User: The target is a four helix bundle protein from Bacteroidota.

Target sequence: MEKSEFVESIKKRTKQLAVDIILLYDEIQKTEATRVIGRQLIRSATSTAANYRAACISRSKKEFFSKMSIVVEEADETLFWLEILNDSNLVSVKHLTPLINEALEIVKIVSKARKSTGTNN

Starting minibinder: GRRFSRRDLLRIIRSPDAGRVLNEVLSRQEDPAEALGIAAVAAMAYAARRGDPESFAREVLRVLRENGASDEERDRFLDRLSRRYDLRSLLQ

Predicted structure:
């Protein structure tokens, strides 16, 4: 896969994860607890997608590394809140497993991308 | 900073004195509905991690009362938790 195709695929995947999380939240029962988790989850997922796009138009390696660090933090937080939903049994495991798996893969991908930038000149 | 965060939740569920940490976090909330939601999230996460939902639920109820939760708010908390755990001894 060419580098530009890979980057476009990650832009698409991070955006799709955010959309899927919004749709999940739209479908679940609204309680005080699910509103607290949902607000945090939607914020971190949309932030992941937005910051990844911003990192891709960075003007320097330093700027890219800085924005990618935000992406890693927000992607990991997205995974965290999905795991809290799973642990609390507020949403069925069937609906959460695909999102958790995708969030975990994204965390791994963006973590490697940041690490590679930090080791390159 | 003042908003409920991942750091706050981890502090609560990892603390040997989870009720005190929860009280500290809830004292910063201006919205009673958000405070109740945070208490419920903390109770569920604590129960999942430590396996003792009844003892922590009692502590949560105490903290909610100290932070001005109404009887109706506390009943909603107990009703939500009782769907997963047998907490009928706490319903008054």
């Amino acid at each position: 896969m060419e580098k530009s195709e890979f980057v476009e695929s990650i832009k698409k995947r991070t955006k799709q994860l955010a959309v899927d999380i919004i749709l999940l939240y739209d479908e679940i029962q609204k309680t005080e607890a699910t509103r607290v988790i949902g607000r945090q989850l939607i914020r971190s997922a949309t932030s992941t997608a937005a910051n990844y796009r911003a990192a891709c138009i960075s003007r320097s390696k330093k700027e890219f590394f800085s924005k990618m660090s935000i992406v890693v933090e927000e992607a990991d937080e997205t995974l965290f809140w999905l795991e809290i939903l799973n642990d609390s049994n507020l949403v069925s495991v069937k609906h959460l497993t695909p999102l958790i798996n995708e969030a975990l893969e994204i965390v791994k991908i963006v973590s490697k991308a940041r690490k590679s930038t930090g080791t390159n000149n | 900073g003042r908003r409920f965060s991942r750091r706050d939740l981890l502090r609560i569920i990892r603390s040997p004195d989870a009720g005190r940490v929860l009280n500290e976090v809830l004292s910063r909330q201006e919205d009673p509905a958000e405070a109740l939601g945070i208490a419920a999230v903390a109770a569920m996460a604590y129960a999942a991690r430590r396996g003792d939902p009844e003892s922590f639920a009692r502590e949560v109820l105490r903290v909610l009362r100290e932070n001005g939760a109404s009887d109706e708010e506390r009943d909603r908390f107990l009703d939500r938790l009782s769907r997963r755990y047998d907490l009928r001894s706490l319903l008054q």

Expert: Every structure and outcome here is predicted, and none comes from measurement.

User: Choose one label for the binder mutant R3E/R6N/A33Y/R76H: beneficial, detrimental, or neutral.

Expert: Detrimental, with far weaker predicted binding than the start, our reference. In the reference, R6 forms a salt bridge with target D76 and rests against target E77, F80 and W81, while R76 pairs with target E32. Removing these arginines may explain the loss, but the mutant cannot be placed reliably, so its contacts are unknown.

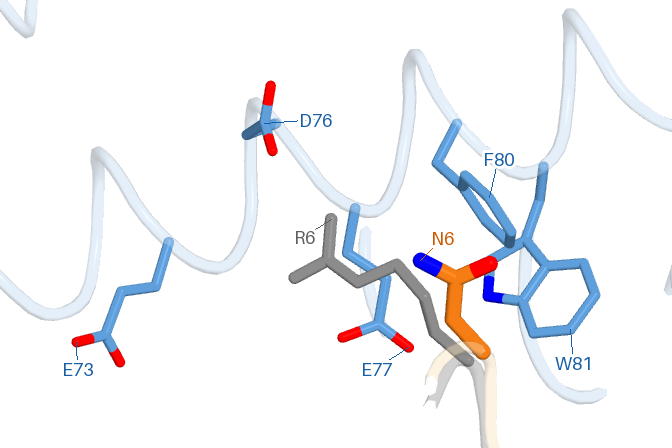
R6N, overlaid on the reference pose, with the old side chain gray, the new one orange, and target E73, D76, E77, F80 and W81 blue. Here and below, any dashes link polar atoms that lie close in one sampled model; some don't hold up in repeat predictions, and the text doesn't count them.

User: Before I put R6Y/M44F/D79S on the order sheet, does it hurt binding?

Expert: No, it is predicted to help greatly, and becomes the reference. Y6 gives up the salt bridge but still lies against target E77, F80 and W81. F44, like the methionine, meets target S88 and L90, while position 79 makes no lasting contact. Elsewhere, binder V41 gains target W81 and binder R84 hydrogen-bonds to the target D87 backbone, though L9 and L10 lose some packing. The rings plausibly fit these largely nonpolar patches better, but their separate contributions are unresolved.

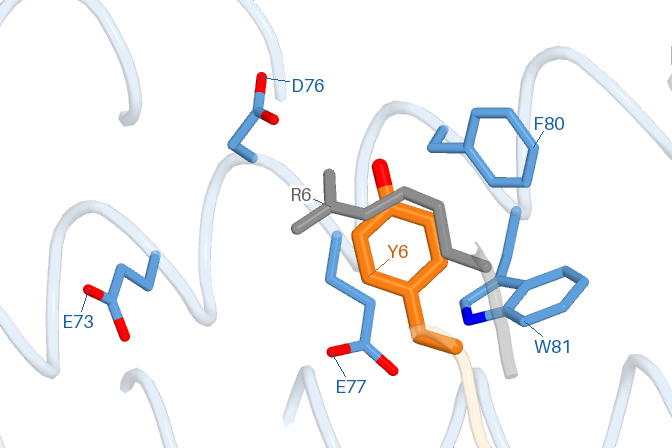
R6Y beside target E73, D76, E77, F80 and W81.

User: True or false: E34S/A48H/R76Y/R84I binds less tightly than the reference.

Expert: True, far less tightly in the prediction, with no dependable binding mode. The mutant removes the side chains behind E34's salt bridge to target R39, R76's to target E32, and R84's hydrogen bond to target D87. Losing these polar links together is a likely cause.

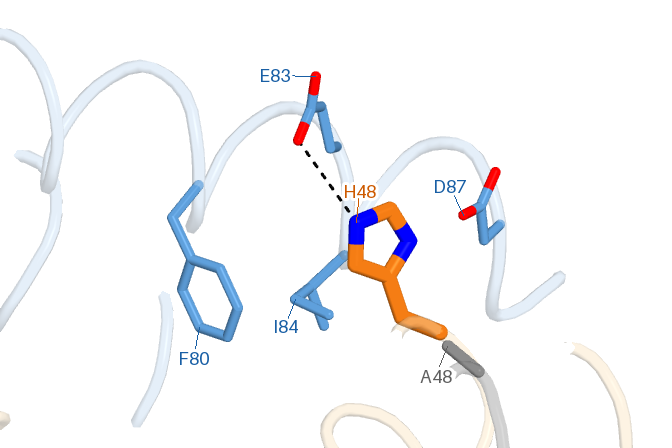
A48H near target F80, E83, I84 and D87.

User: Following S5H, how does the binder compare with the reference?

Expert: It is predicted to bind much worse. S5, in a loop, only grazes target Q40, and the mutant's placement is uncertain. So slight a contact does not explain the loss.

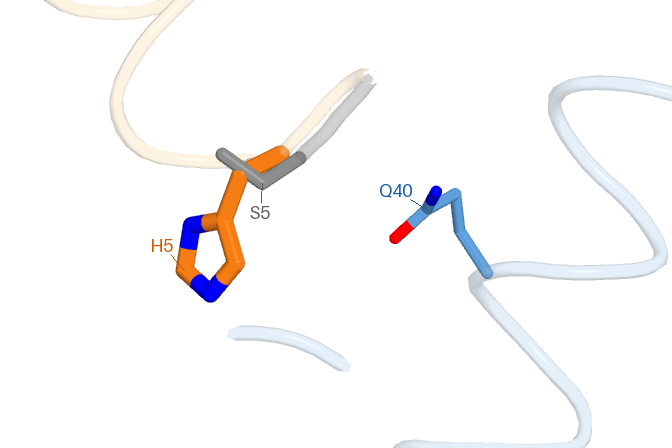
S5H beside target Q40.

User: Describe the binding consequence of Y6R/V41A/F44M/R80F.

Expert: Decline, predicted to be steep. The rings at 6 and 44 go, as does the arginine touching target T31. Alanine also shortens V41, which sits among target A33, V36, I37 and W81. No convincing complex emerges, perhaps because so much nonpolar packing is removed.

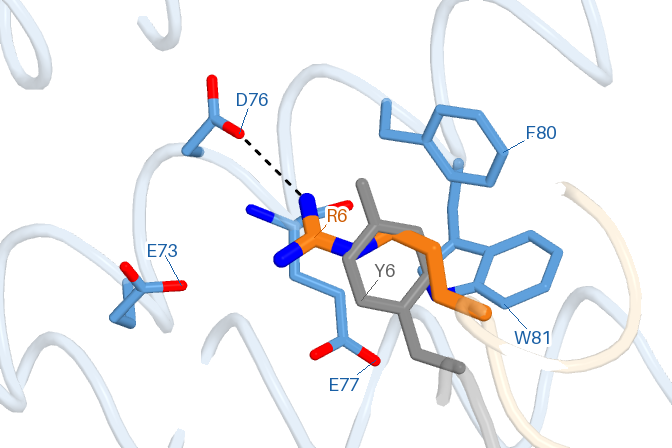
Y6R with target E73, D76, E77, F80 and W81.

User: Does R3I/F4L/L9S/I38N push affinity up or down?

Expert: Down, sharply, by prediction. In the reference, F4 and I38 cover target V36, and L9 leans on target F80 and W81. Polar serine and asparagine probably suit these greasy surfaces poorly, though there is no trustworthy pose to check.

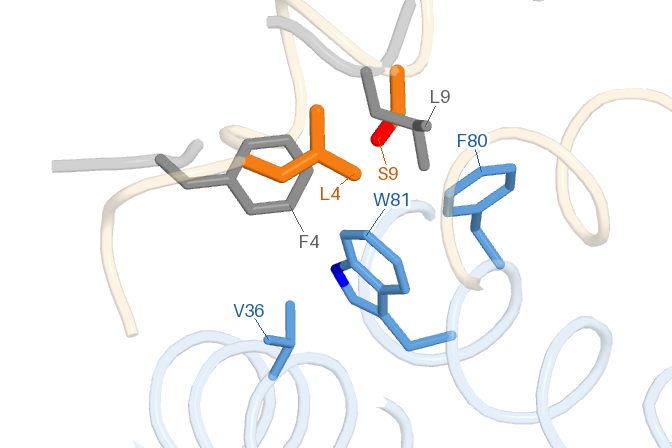
F4L and L9S near target V36, F80 and W81.

User: Is F44E beneficial, detrimental, or neutral?

Expert: Detrimental, with a large predicted loss. F44, on the binder's third helix, lies against target S88 and L90, whereas the mutant finds no clear placement. Burying a charge beside leucine is probably costly.

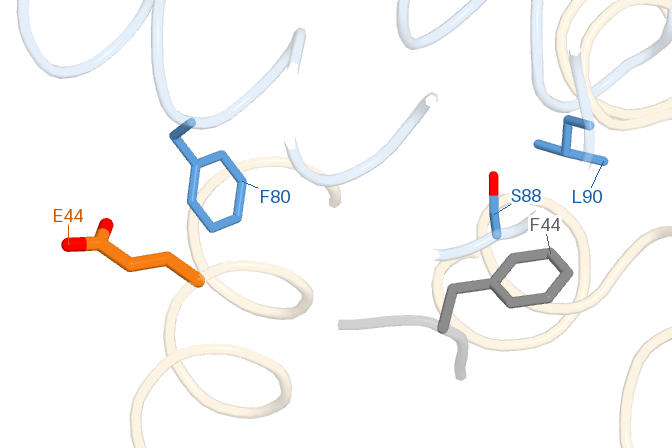
F44E, overlaid on the reference pose, with target F80, S88 and L90.

User: Before I order F44I, does it hurt binding?

Expert: Yes, predicted binding suffers badly. Isoleucine still touches target S88 but no longer reaches target L90. This suggests that being nonpolar is not enough here, and that reach and shape also matter.

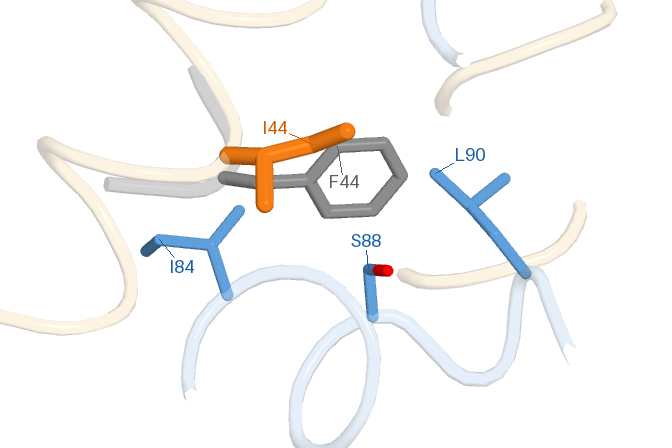
F44I beside target I84, S88 and L90.

User: True or false: F4R/Y6F/F44Y binds less tightly than the reference.

Expert: True, by a wide computed margin. The mutant puts a charge where F4 meets target V36, removes Y6's hydroxyl, and adds one to the ring facing target L90. Polar groups on nonpolar patches could be responsible, but its pose is unresolved and no replacement is tested alone.

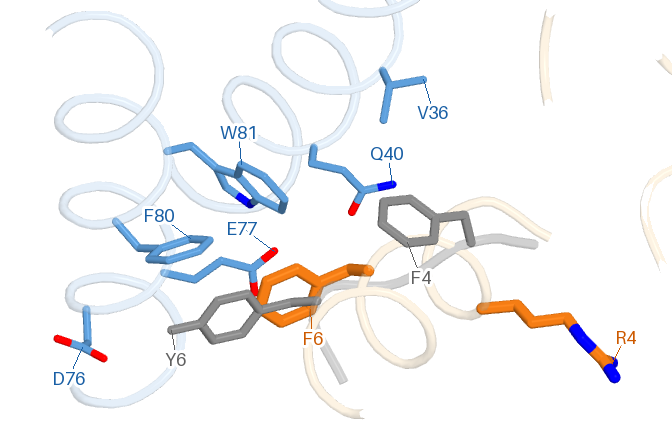
Y6F and F4R with target V36, Q40, D76, E77, F80 and W81.

User: With R76N, how does binding compare?

Expert: It is predicted to be far worse. R76, on the fifth helix, forms a salt bridge with target E32. The shorter, neutral asparagine holds no stable contact, and binder L36 also loses its packing against that glutamate. A long, positive side chain appears important here.

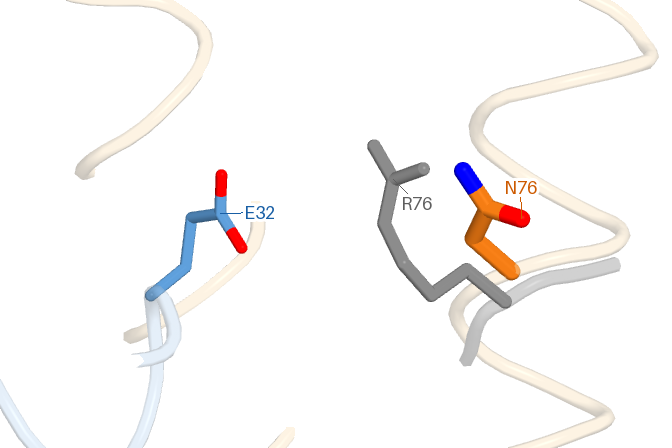
R76N beside target E32.

User: What does V60A do to binding?

Expert: Improvement, as predicted, so this mutant becomes the reference. Neither valine nor alanine at this fourth-helix position steadily touches the target, so the contacts leave the gain unexplained.

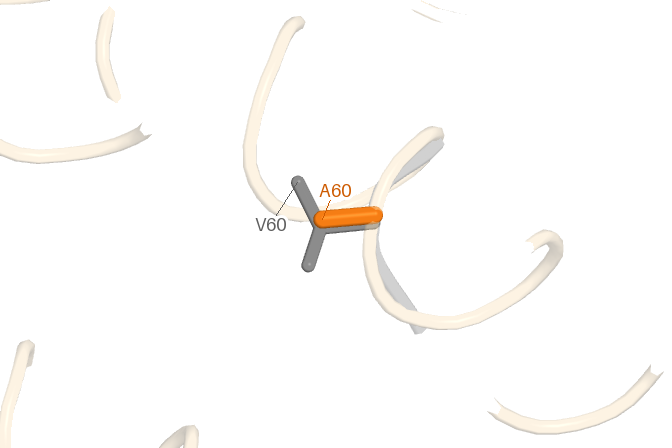
V60A, with no target residue close enough to draw.

User: I'd welcome your opinion on whether F4L/Y6F/L36F/R76E moves affinity up or down.

Expert: Far down, according to the prediction. R76E turns the partner of target E32 into a like charge, and L36F enlarges another side chain touching that glutamate. Repulsion would fit the R76N result, but the geometry is uncertain, and the replacements at 4 and 6 may contribute.

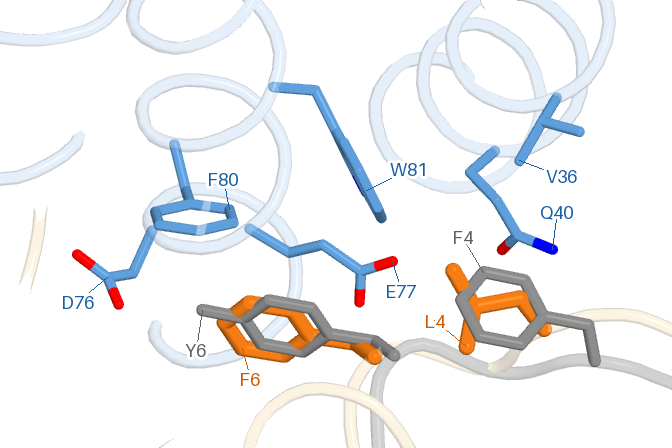
Y6F and F4L near target V36, Q40, D76, E77, F80 and W81.

User: Which label fits E34R/L36V/G37M/V41E: beneficial, detrimental, or neutral?

Expert: Detrimental, severely so in the prediction. E34R puts a positive charge opposite target R39, G37M adds bulk beside target E32, A33 and V36, and V41E brings a charge into a nonpolar cluster. Any of these might explain why no reliable complex appears.

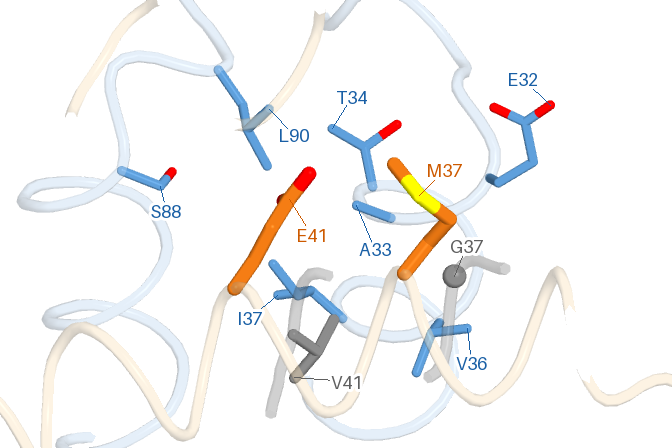
V41E and G37M, overlaid on the reference pose, with target E32, A33, T34, V36, I37, S88 and L90.

User: Before R3A/E30D/A40I/R80E goes on the order sheet, does it hurt binding?

Expert: No, predicted binding improves, and this is the new reference. I40 settles against target A33, which alanine only brushed, and A3 removes a positive charge near target R39. R80's packing on target T31 and L90 dwindles to a faint touch of the latter, while position 30 stays out of steady contact. Added packing and reduced repulsion are both plausible causes, but neither is isolated.

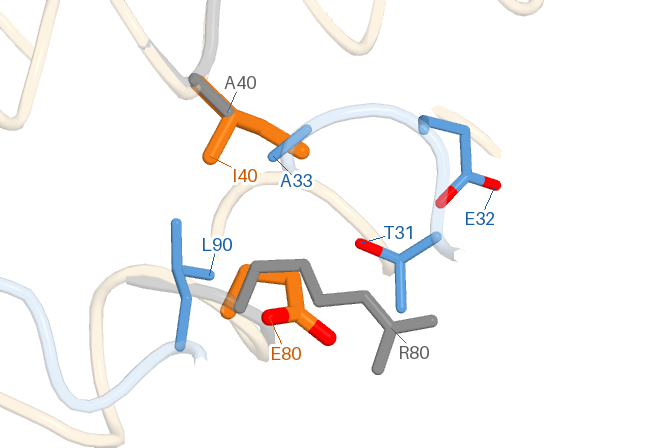
R80E and A40I with target T31, E32, A33 and L90.

User: True or false: Y6R/G37K/F44M/R76D binds less tightly than the reference.

Expert: True, its computed binding is far weaker. It removes the rings facing target W81 and L90, swaps an interface glycine for lysine, and sets an acid opposite target E32. With no credible pose, the loss cannot be divided among them.

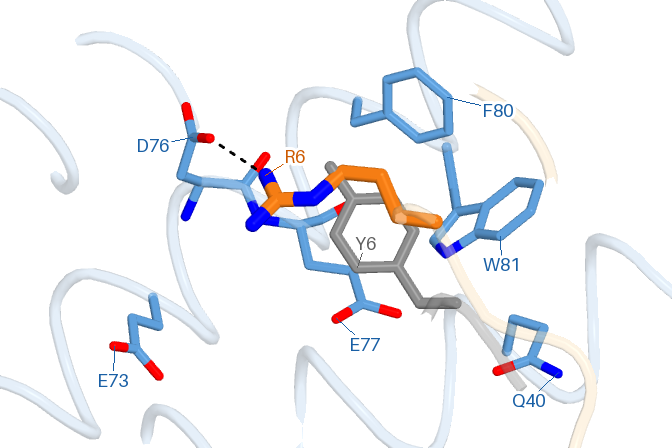
Y6R near target Q40, E73, D76, E77, F80 and W81.

User: Following G37A, how does the binder compare?

Expert: It is expected to bind much worse. G37 skims target E32, A33 and V36, whereas alanine presses on that glutamate. Binder R49 gains target F80, but binder I38 leaves target V36 and binder R83 loses its hydrogen bond to the target N89 backbone. Even a methyl group seems enough to shift the fit.

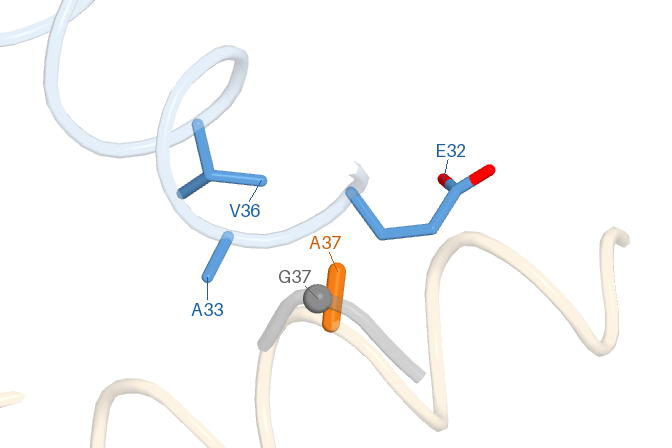
G37A beside target E32, A33 and V36.

User: Give the binding consequence of E34M.

Expert: None, as predicted binding is about equal, and the reference stays. The salt bridge to target R39 gives way to glancing contact with target V36 and R39, so that bridge appears dispensable.

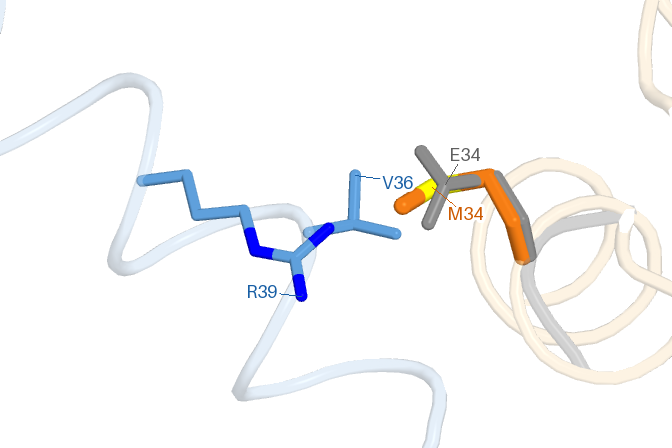
E34M beside target V36 and R39.

User: Does V41M/E80F/R84L send affinity up or down?

Expert: Down, with a large predicted drop. M41 keeps target V36 and W81 but loses target A33 and I37, while binder F4 and I38 come away from target V36. L84 trades the hydrogen bond to target D87 for packing on target S88. New contacts, including binder F80 on target T31, A33 and L90, do not compensate. The longer methionine may disturb the central fit, though it is not tested alone.

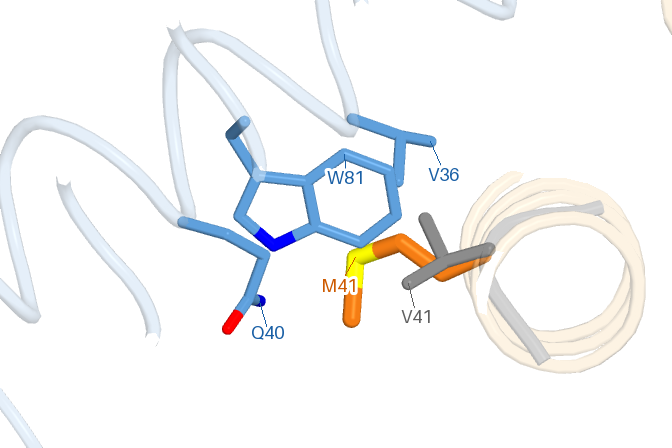
V41M, with the reference binder overlaid on the new pose, near target V36, Q40 and W81.

User: Which design ranks best overall?

Expert: The one carrying R6Y/M44F/D79S, V60A and R3A/E30D/A40I/R80E. It is predicted to bind far better than the start, with a confidently modelled interface.

Its sequence: GRAFSYRDLLRIIRSPDAGRVLNEVLSRQDDPAEALGIAIVAAFAYAARRGDPESFAREALRVLRENGASDEERDRFLSELSRRYDLRSLLQ

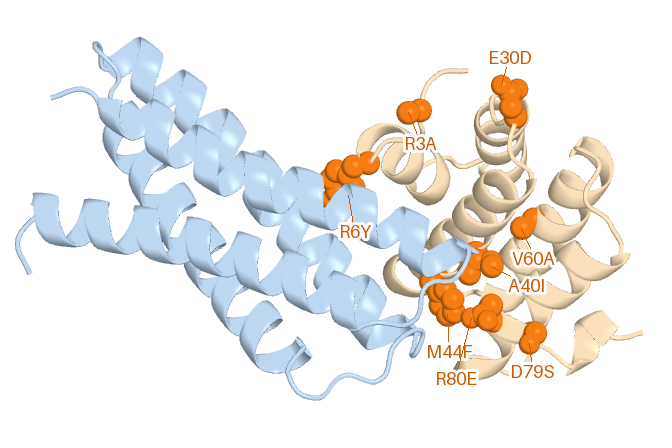
The final complex, with the target pale blue, the binder pale orange, and side chains that differ from the start as orange spheres.

User: What does this target want from a binder?

Expert: The predictions favor closely fitted nonpolar packing backed by a few polar links. Single replacements give the firmest support to phenylalanine at binder position 44, reaching target S88 and L90, arginine at 76, pairing with target E32, and glycine at 37, where space seems tight. They also favor serine over histidine at 5 and alanine over valine at 60, for unclear reasons.

Combined replacements suggest tyrosine at 6 and leucine at 9 against target F80 and W81, and a compact valine at 41. Nonpolar F4, I38 and I40 cover the patch at target A33 and V36, while binder R83 and R84 hydrogen-bond to the target backbone. Position 34 tolerates losing its charge.

The predictions argue against charged or polar groups on the nonpolar patches, added bulk at 37, a shorter branched side chain at 44, and giving up the positive charge at 76.